The target is a PKD domain-containing protein from unclassified Bacteroidota.

Target sequence: MHVTLNSLKMKKFIPVILIVSFLFVESGCKKAIDDALDCSLESILLSVDAQIDSTNQKLVHFEFINNDTEGKFTLDSEIKWDFGDGKTETSTNHKIDHTYAGPGDYDVKATYTLRKGKDSCTGPKEIPVSIH

Starting nanobody, numbered sequentially along the chain: QVQLVESGGGLVQAGGSLRLSCAASESFSSFEAVGWFRQAPGPEREFVATISLITGSTYYRNSVKGRFTISRDNAKNTVYLQMNNMKPEDTAVYYCAAQRRPTREYPSNRIYWGQGTQVTVSS

Every structure and binding effect described here is a computer prediction, and none has been measured.

What do Q99W and N109Y do to the starting design? In the binder's CDR3, Gln99 rests against the target's Ile44 and hydrogen-bonds to Lys125 and the Leu46 backbone, while Asn109 hydrogen-bonds to Ser47 and Val48.

Prediction: The candidate scores far below the start. It has no reliable modelled placement, so its contacts are unknown, but two large rings may not fit where smaller amides supplied hydrogen bonds.

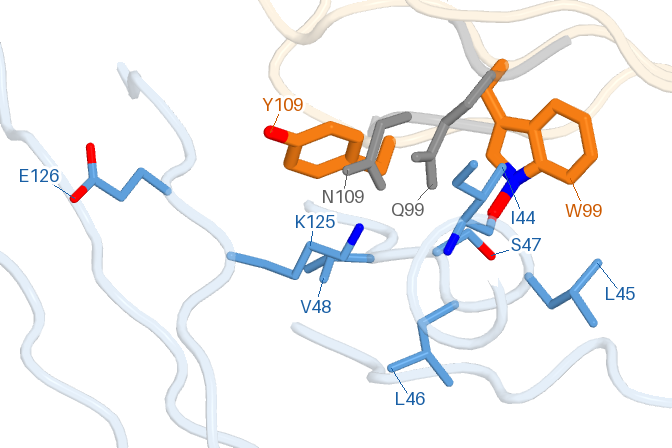
Q99W and N109Y near the target's Ile44, Leu46, Ser47, Val48 and Lys125, with old side chains gray, new ones orange and target residues blue. The close-ups each come from a single predicted structure, whose polar contacts are dashed; the text follows the consensus of the predictions, so the two can differ.

What about Q99V, at that same hydrogen-bonding glutamine, with F28L? The binder's Phe28, in CDR1, makes no lasting contact with the target.

Prediction: This pair scores below the start. Leu28 also stays clear, while Val99 keeps the contact with the target's Ile44 but loses the hydrogen bonds, the likeliest cost.

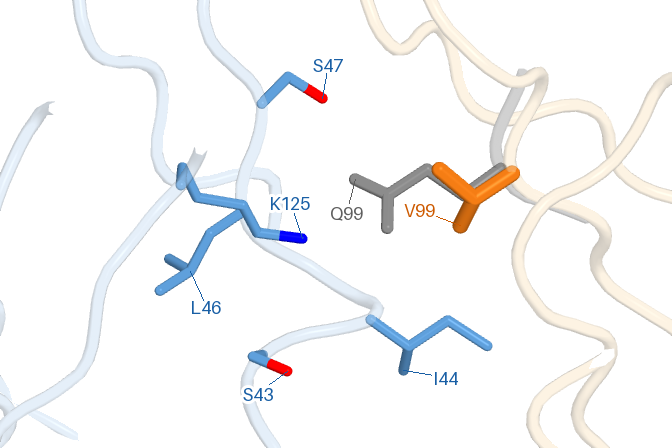
Q99V beside the target's Ile44, Leu46 and Lys125.

How do R104N and P107I fare in CDR3? Arg104 forms salt bridges with the target's Asp105 and Asp107, hydrogen-bonds to nearby backbone and lies against Pro128 and Ser130. Pro107 pairs its backbone with the target's Ala50 and touches Ile127.

Prediction: Far below the start is where this candidate scores, with no trustworthy docking. Asparagine lacks arginine's reach and charge, though either edit could be responsible.

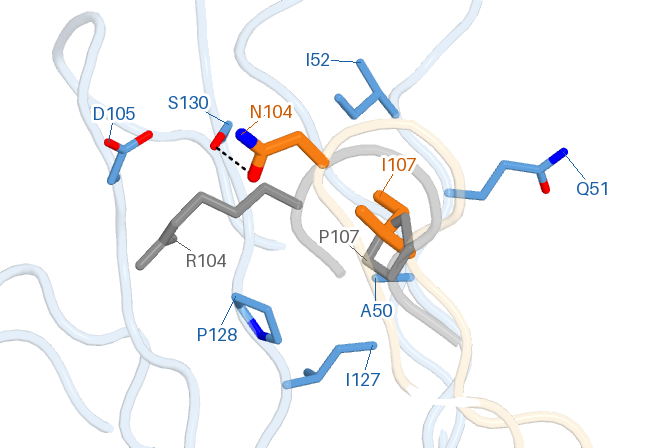
R104N and P107I with the target's Ala50, Asp105, Ile127 and Pro128.

Suppose P107V replaces that proline, alongside S108H? The binder's Ser108, also in CDR3, hydrogen-bonds to the target's Asp49.

Prediction: The score falls far below the start's, and the binding position is uncertain. A branched valine and a bulky histidine may disturb the loop where it runs along the target's strand.

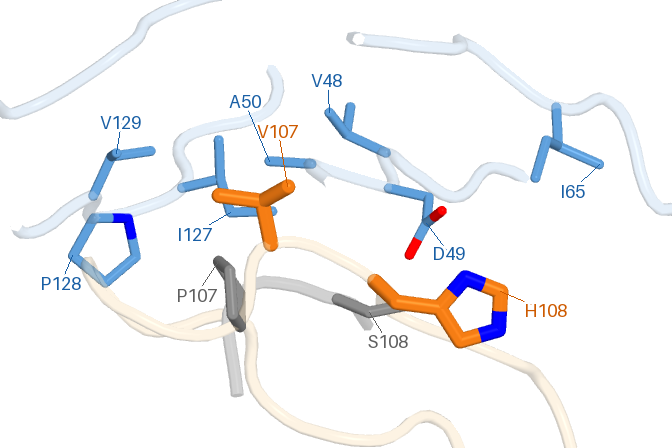
P107V and S108H, laid onto the earlier pose, near the target's Asp49, Ala50 and Ile127.

What happens with R104S and S108A? These replace the binder's contacts with the target's Asp105 and Asp107, and with Asp49, respectively.

Prediction: The candidate scores far below the start and finds no dependable placement. Removing both a positive charge and a hydroxyl probably leaves the target's aspartates without partners.

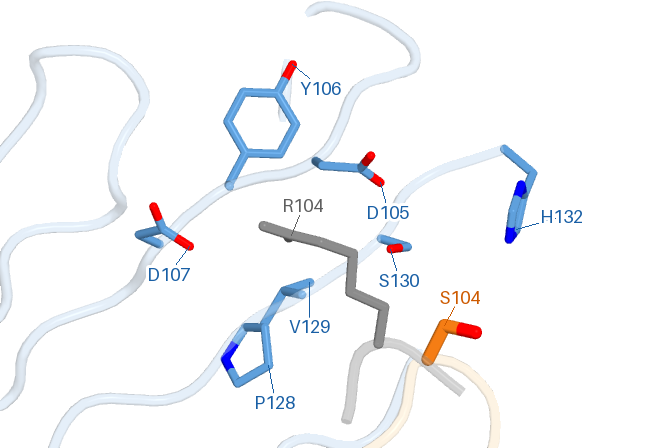
R104S near the target's Asp105, Asp107, Pro128 and Ser130.

Next, what of G35Y with R104Q? Gly35, in the binder's CDR1, only grazes the target's Ile44, while Arg104 holds its salt bridges.

Prediction: These edits score far below the start, with no credible complex modelled. Glutamine can hydrogen-bond but is uncharged, which may matter here, and the added tyrosine could contribute too.

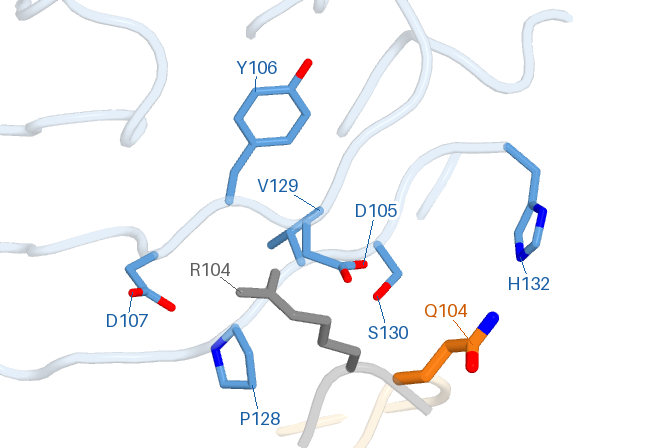
R104Q near the target's Asp105, Asp107 and Pro128.

How does R104M at that salt-bridging position do with T103D? The neighbouring CDR3 residue, Thr103, just brushes the target's Pro128.

Prediction: Together they score far below the start. Asp103 remains marginal, and Met104 lies against the target's Asp105, Pro128, Val129 and Ser130 without salt bridges or hydrogen bonds. Filling the space appears insufficient, and the new negative charge may be unwelcome near this acidic patch.

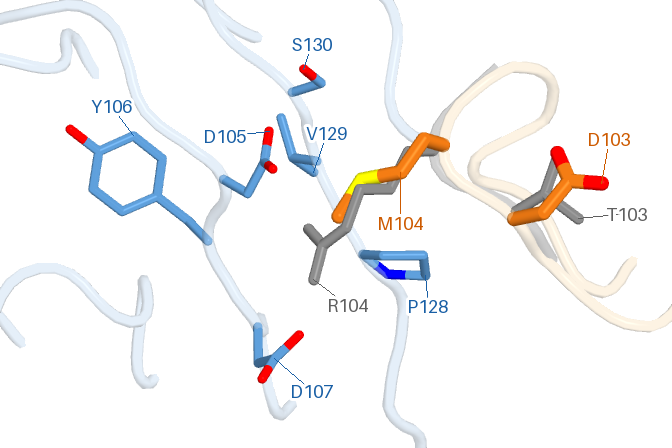
T103D and R104M with the target's Asp105, Asp107, Pro128 and Ser130.

And if G35Y comes with Q99T? Both old residues meet the target's Ile44, Gly35 faintly and Gln99 while also hydrogen-bonding to Leu46 and Lys125.

Prediction: The result scores below the start. Tyr35 reaches the target's Ile44, but Thr99 makes no stable contact, and the binder's Ala33 and Ile111 lose Ile44 and Leu45, respectively. Threonine is probably too short to do glutamine's job.

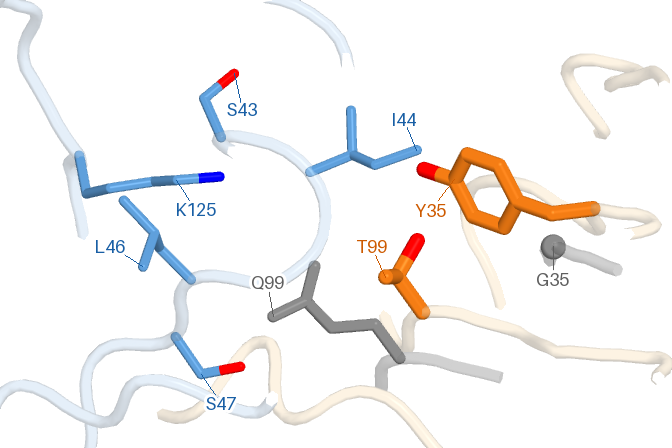
G35Y and Q99T near the target's Ile44, Leu46 and Lys125.

What follows from Y59W and P107M? Tyr59, in the binder's CDR2, sits against the target's Ser40 and Leu41, and Pro107 against Ala50 and Ile127.

Prediction: This candidate scores above the start and becomes the current lead, carrying both edits forward. Trp59 keeps the same neighbours. Met107 preserves the backbone bond to the target's Ala50 and reaches Ile52, Ile127 and Val129. A long, flexible side chain plausibly suits that hydrophobic patch, although neither edit is tested alone.

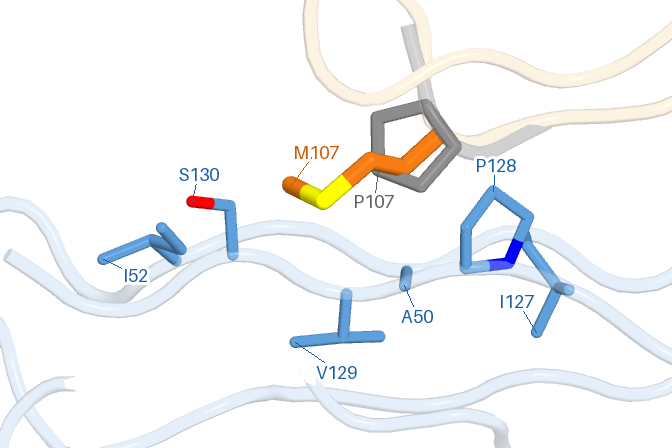
P107M among the target's Ala50, Ile52, Ile127 and Val129.

Where do P102N and R110K take the current lead? In CDR3, Pro102 nestles against the target's Ile127 and Pro128, and Arg110 skims Ser47.

Prediction: The pair scores far below it. Asn102 hydrogen-bonds to the target's Val48 backbone but loses Pro128, Lys110 has no persistent contact, and Met107 leaves Ile127. New polar contacts elsewhere do not compensate, perhaps because proline helps shape the loop.

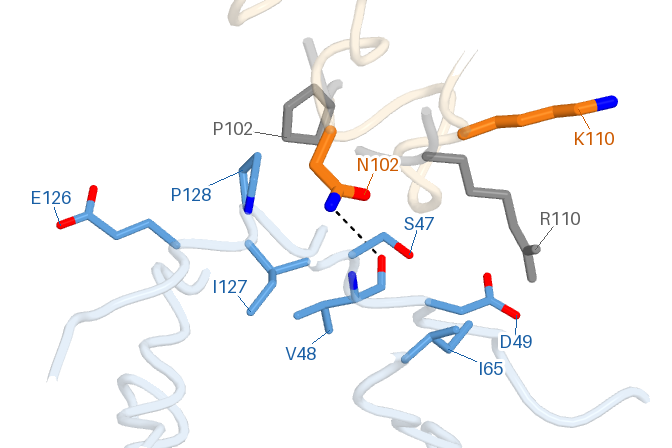
P102N and R110K with the target's Ser47, Val48, Ile127 and Pro128.

What is the effect of G35A and T50A? The binder's Gly35 lightly touches the target's Ile44, and its CDR2 residue Thr50 lightly touches Leu41 and Ile44.

Prediction: The candidate scores below the current lead. Ala35 still only grazes the target, Ala50 loses contact, and the binder's Ala33 and Gln99 come away from Ile44. Even marginal residues may help seat the target's helix.

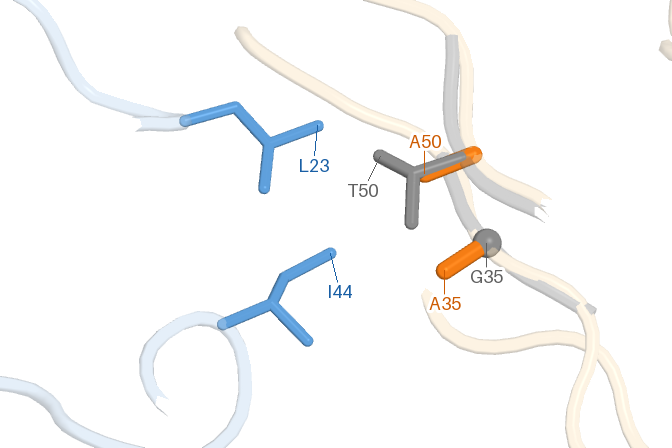
G35A and T50A near the target's Ile44, with the old binder laid onto the new pose.

Consider R110Q with I111L: what changes? Arg110 is at the fringe of the target's Ser47, and Ile111, late in CDR3, contacts Ile44 and Asn67.

Prediction: This one scores about level with the current lead, which is kept. Gln110 stays peripheral and Leu111 adds the target's Leu45 to similar contacts, so little chemistry seems to change at the interface.

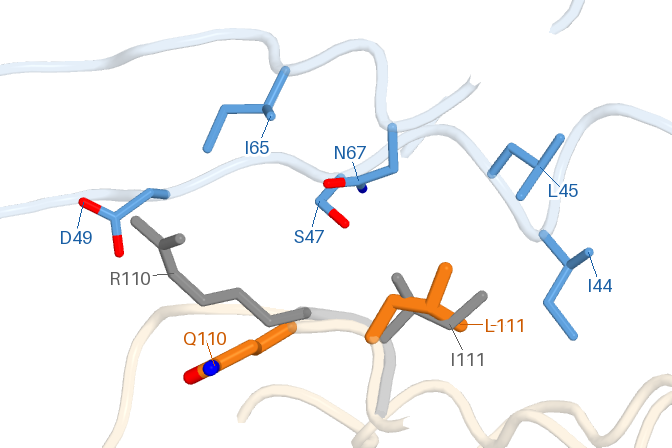
R110Q and I111L with the target's Ile44, Leu45, Ser47 and Asn67.

How about W59Y, restoring the original residue, with I111Y? Trp59 leans on the target's Ser40 and Leu41, and Ile111 on Ile44 and Asn67.

Prediction: Scoring above the current lead, this candidate takes its place with both edits. The binder shifts. Tyr59 now hydrogen-bonds to the target's Glu42 and touches Leu41, Leu45 and Lys72, while Tyr111 hydrogen-bonds to the Ile44 backbone and keeps Asn67. The framework's Asn62 gains a hydrogen bond to the target's Lys72, though some hydrophobic contacts with the helix are lost. The tyrosine hydroxyls may favor this new seating.

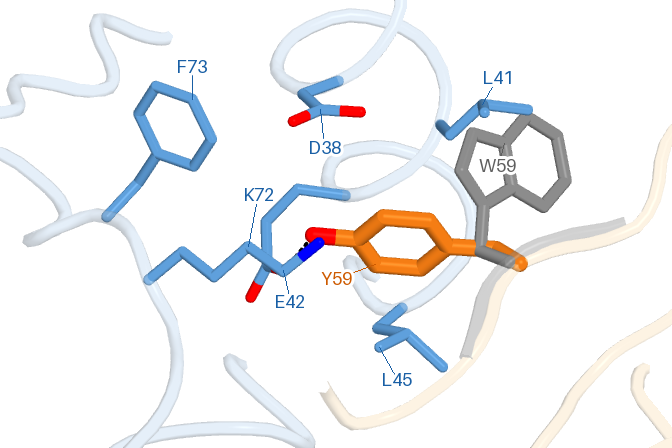
W59Y with the target's Leu41, Glu42, Leu45 and Lys72, the old binder laid onto the new pose.

What do R104K and R110S do? Arg104 bridges to the target's Asp105 and touches Pro128 and Ser130. Arg110 now forms salt bridges with the target's Asp49 and Glu63 and lies against Ile65.

Prediction: They score far below the current lead. Lys104 keeps the salt bridge but loses the target's Pro128, and Ser110 merely brushes Ser47. Position 110 tolerated glutamine earlier, but its charge probably matters in the shifted pose.

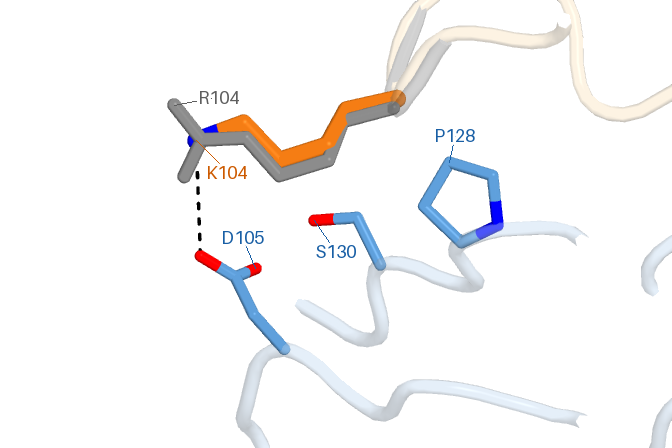
R104K beside the target's Asp105, Pro128 and Ser130.

What if S108E is combined with Y111I? Ser108 hydrogen-bonds to the target's Asp49, and Tyr111 to the Ile44 backbone.

Prediction: The score lands far below the current lead's. Both hydrogen bonds vanish, and the binder shifts, breaking the bond between its Tyr59 and the target's Glu42. Ile111 touches the target's Ile44, Leu45 and Asn67, while Glu108 sits against Asp49, where like charges probably repel.

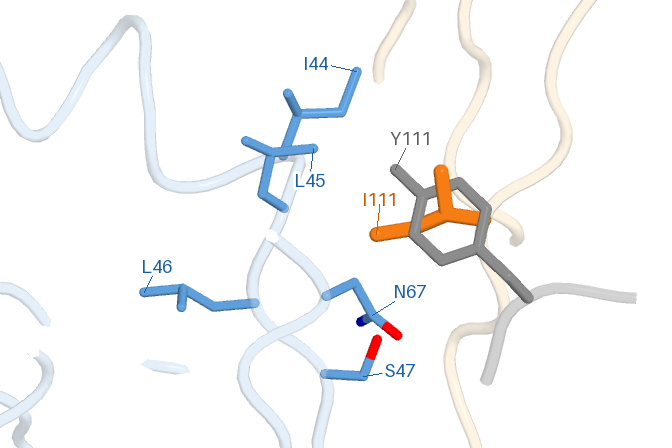
Y111I with the target's Ile44, Leu45 and Asn67.

How do Y59D and N109E compare? Tyr59 spans the target's Leu41, Glu42, Leu45 and Lys72, and Asn109 hydrogen-bonds to Ser47 and Val48.

Prediction: The candidate scores far below the current lead, and the binder moves. Asp59 retains only the target's Leu41. Glu109 gains a salt bridge to the target's Lys125 but keeps only the backbone pairing with Val48 among its hydrogen bonds. The new bridge apparently cannot repay these losses.

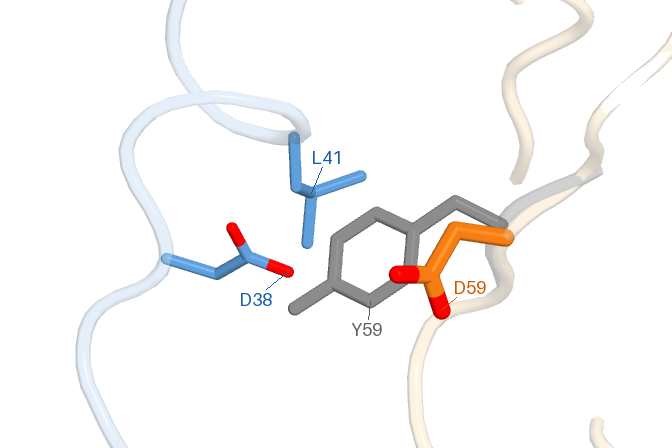
Y59D near the target's Asp38 and Leu41, with the old binder laid onto the new pose.

What comes of R104V and S108T? Arg104 pairs with the target's Asp105, and Ser108 with Asp49.

Prediction: This pair scores far below the current lead. Thr108 keeps its hydrogen bond and adds one to the target's Val48 backbone. Val104 touches the target's Pro128 and Ser130 but loses Asp105, and Met107 slips off Ile127. The missing salt bridge is the likelier cause.

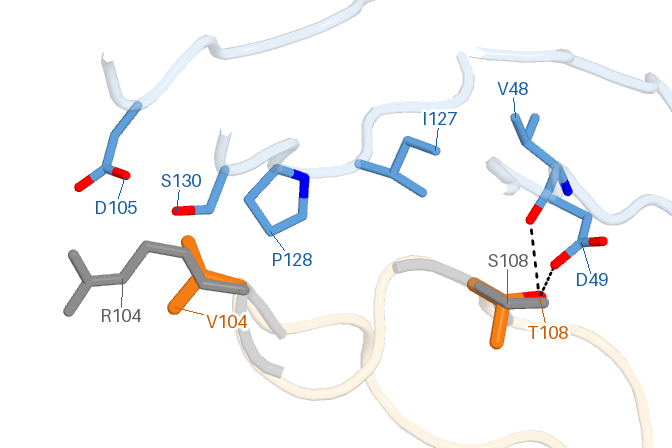
R104V and S108T with the target's Val48, Asp49, Asp105 and Pro128.

What about Q99E with M107P? Gln99 now hydrogen-bonds to the target's Ser47 and Leu46 backbone, and Met107 contacts Ile52, Ile127 and Val129.

Prediction: The edits score far below the current lead, and no convincing complex emerges. Proline permits docking in the starting design, so suspicion falls partly on glutamate, which cannot donate glutamine's hydrogen bonds.

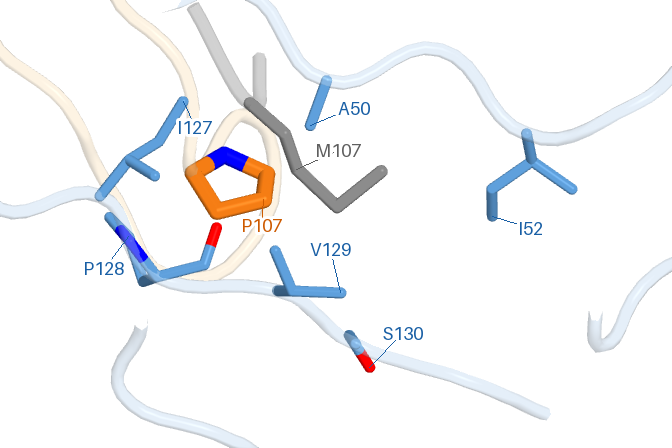
M107P, laid onto the earlier pose, near the target's Ile52, Ile127 and Val129.

The best design overall is the W59Y and I111Y candidate. It differs from the start only by P107M and I111Y, scores far above it, and has a confidently modelled interface.

Final sequence: QVQLVESGGGLVQAGGSLRLSCAASESFSSFEAVGWFRQAPGPEREFVATISLITGSTYYRNSVKGRFTISRDNAKNTVYLQMNNMKPEDTAVYYCAAQRRPTREYMSNRYYWGQGTQVTVSS

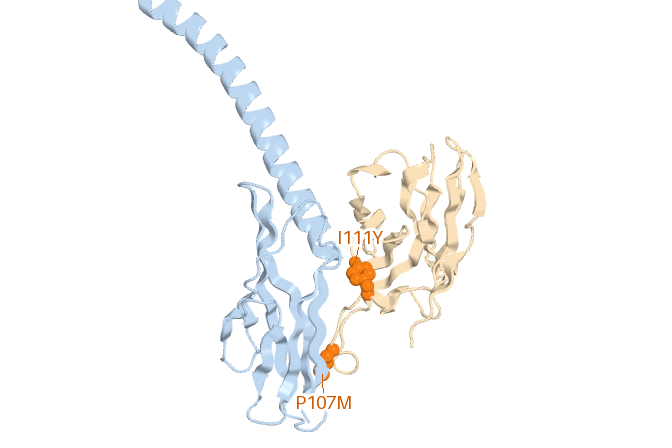
The final complex, with the target pale blue, the binder pale orange and side chains that differ from the start as orange spheres.

What does this target want from a binder? The predictions favor a CDR3 that pairs its backbone with the target's Val48 and Ala50, supported by hydrogen bonds from Gln99, Ser108 and Asn109. They favor arginine at 104 for the target's Asp105, since every replacement scores far lower, though always alongside another edit. In the final pose, they also favor Arg110 facing the target's Asp49 and Glu63.

The target's hydrophobic strand surface around Ile52 and Ile127 to Val129 appears to suit the binder's Pro102 and flexible Met107. Its helix appears to suit tyrosines at 59 and 111, which offer both a ring and a hydroxyl. The predictions argue against removing these hydrogen bonds and salt bridges, placing acids near the target's acidic residues, or putting bulky rings at binder positions 99, 108 and 109.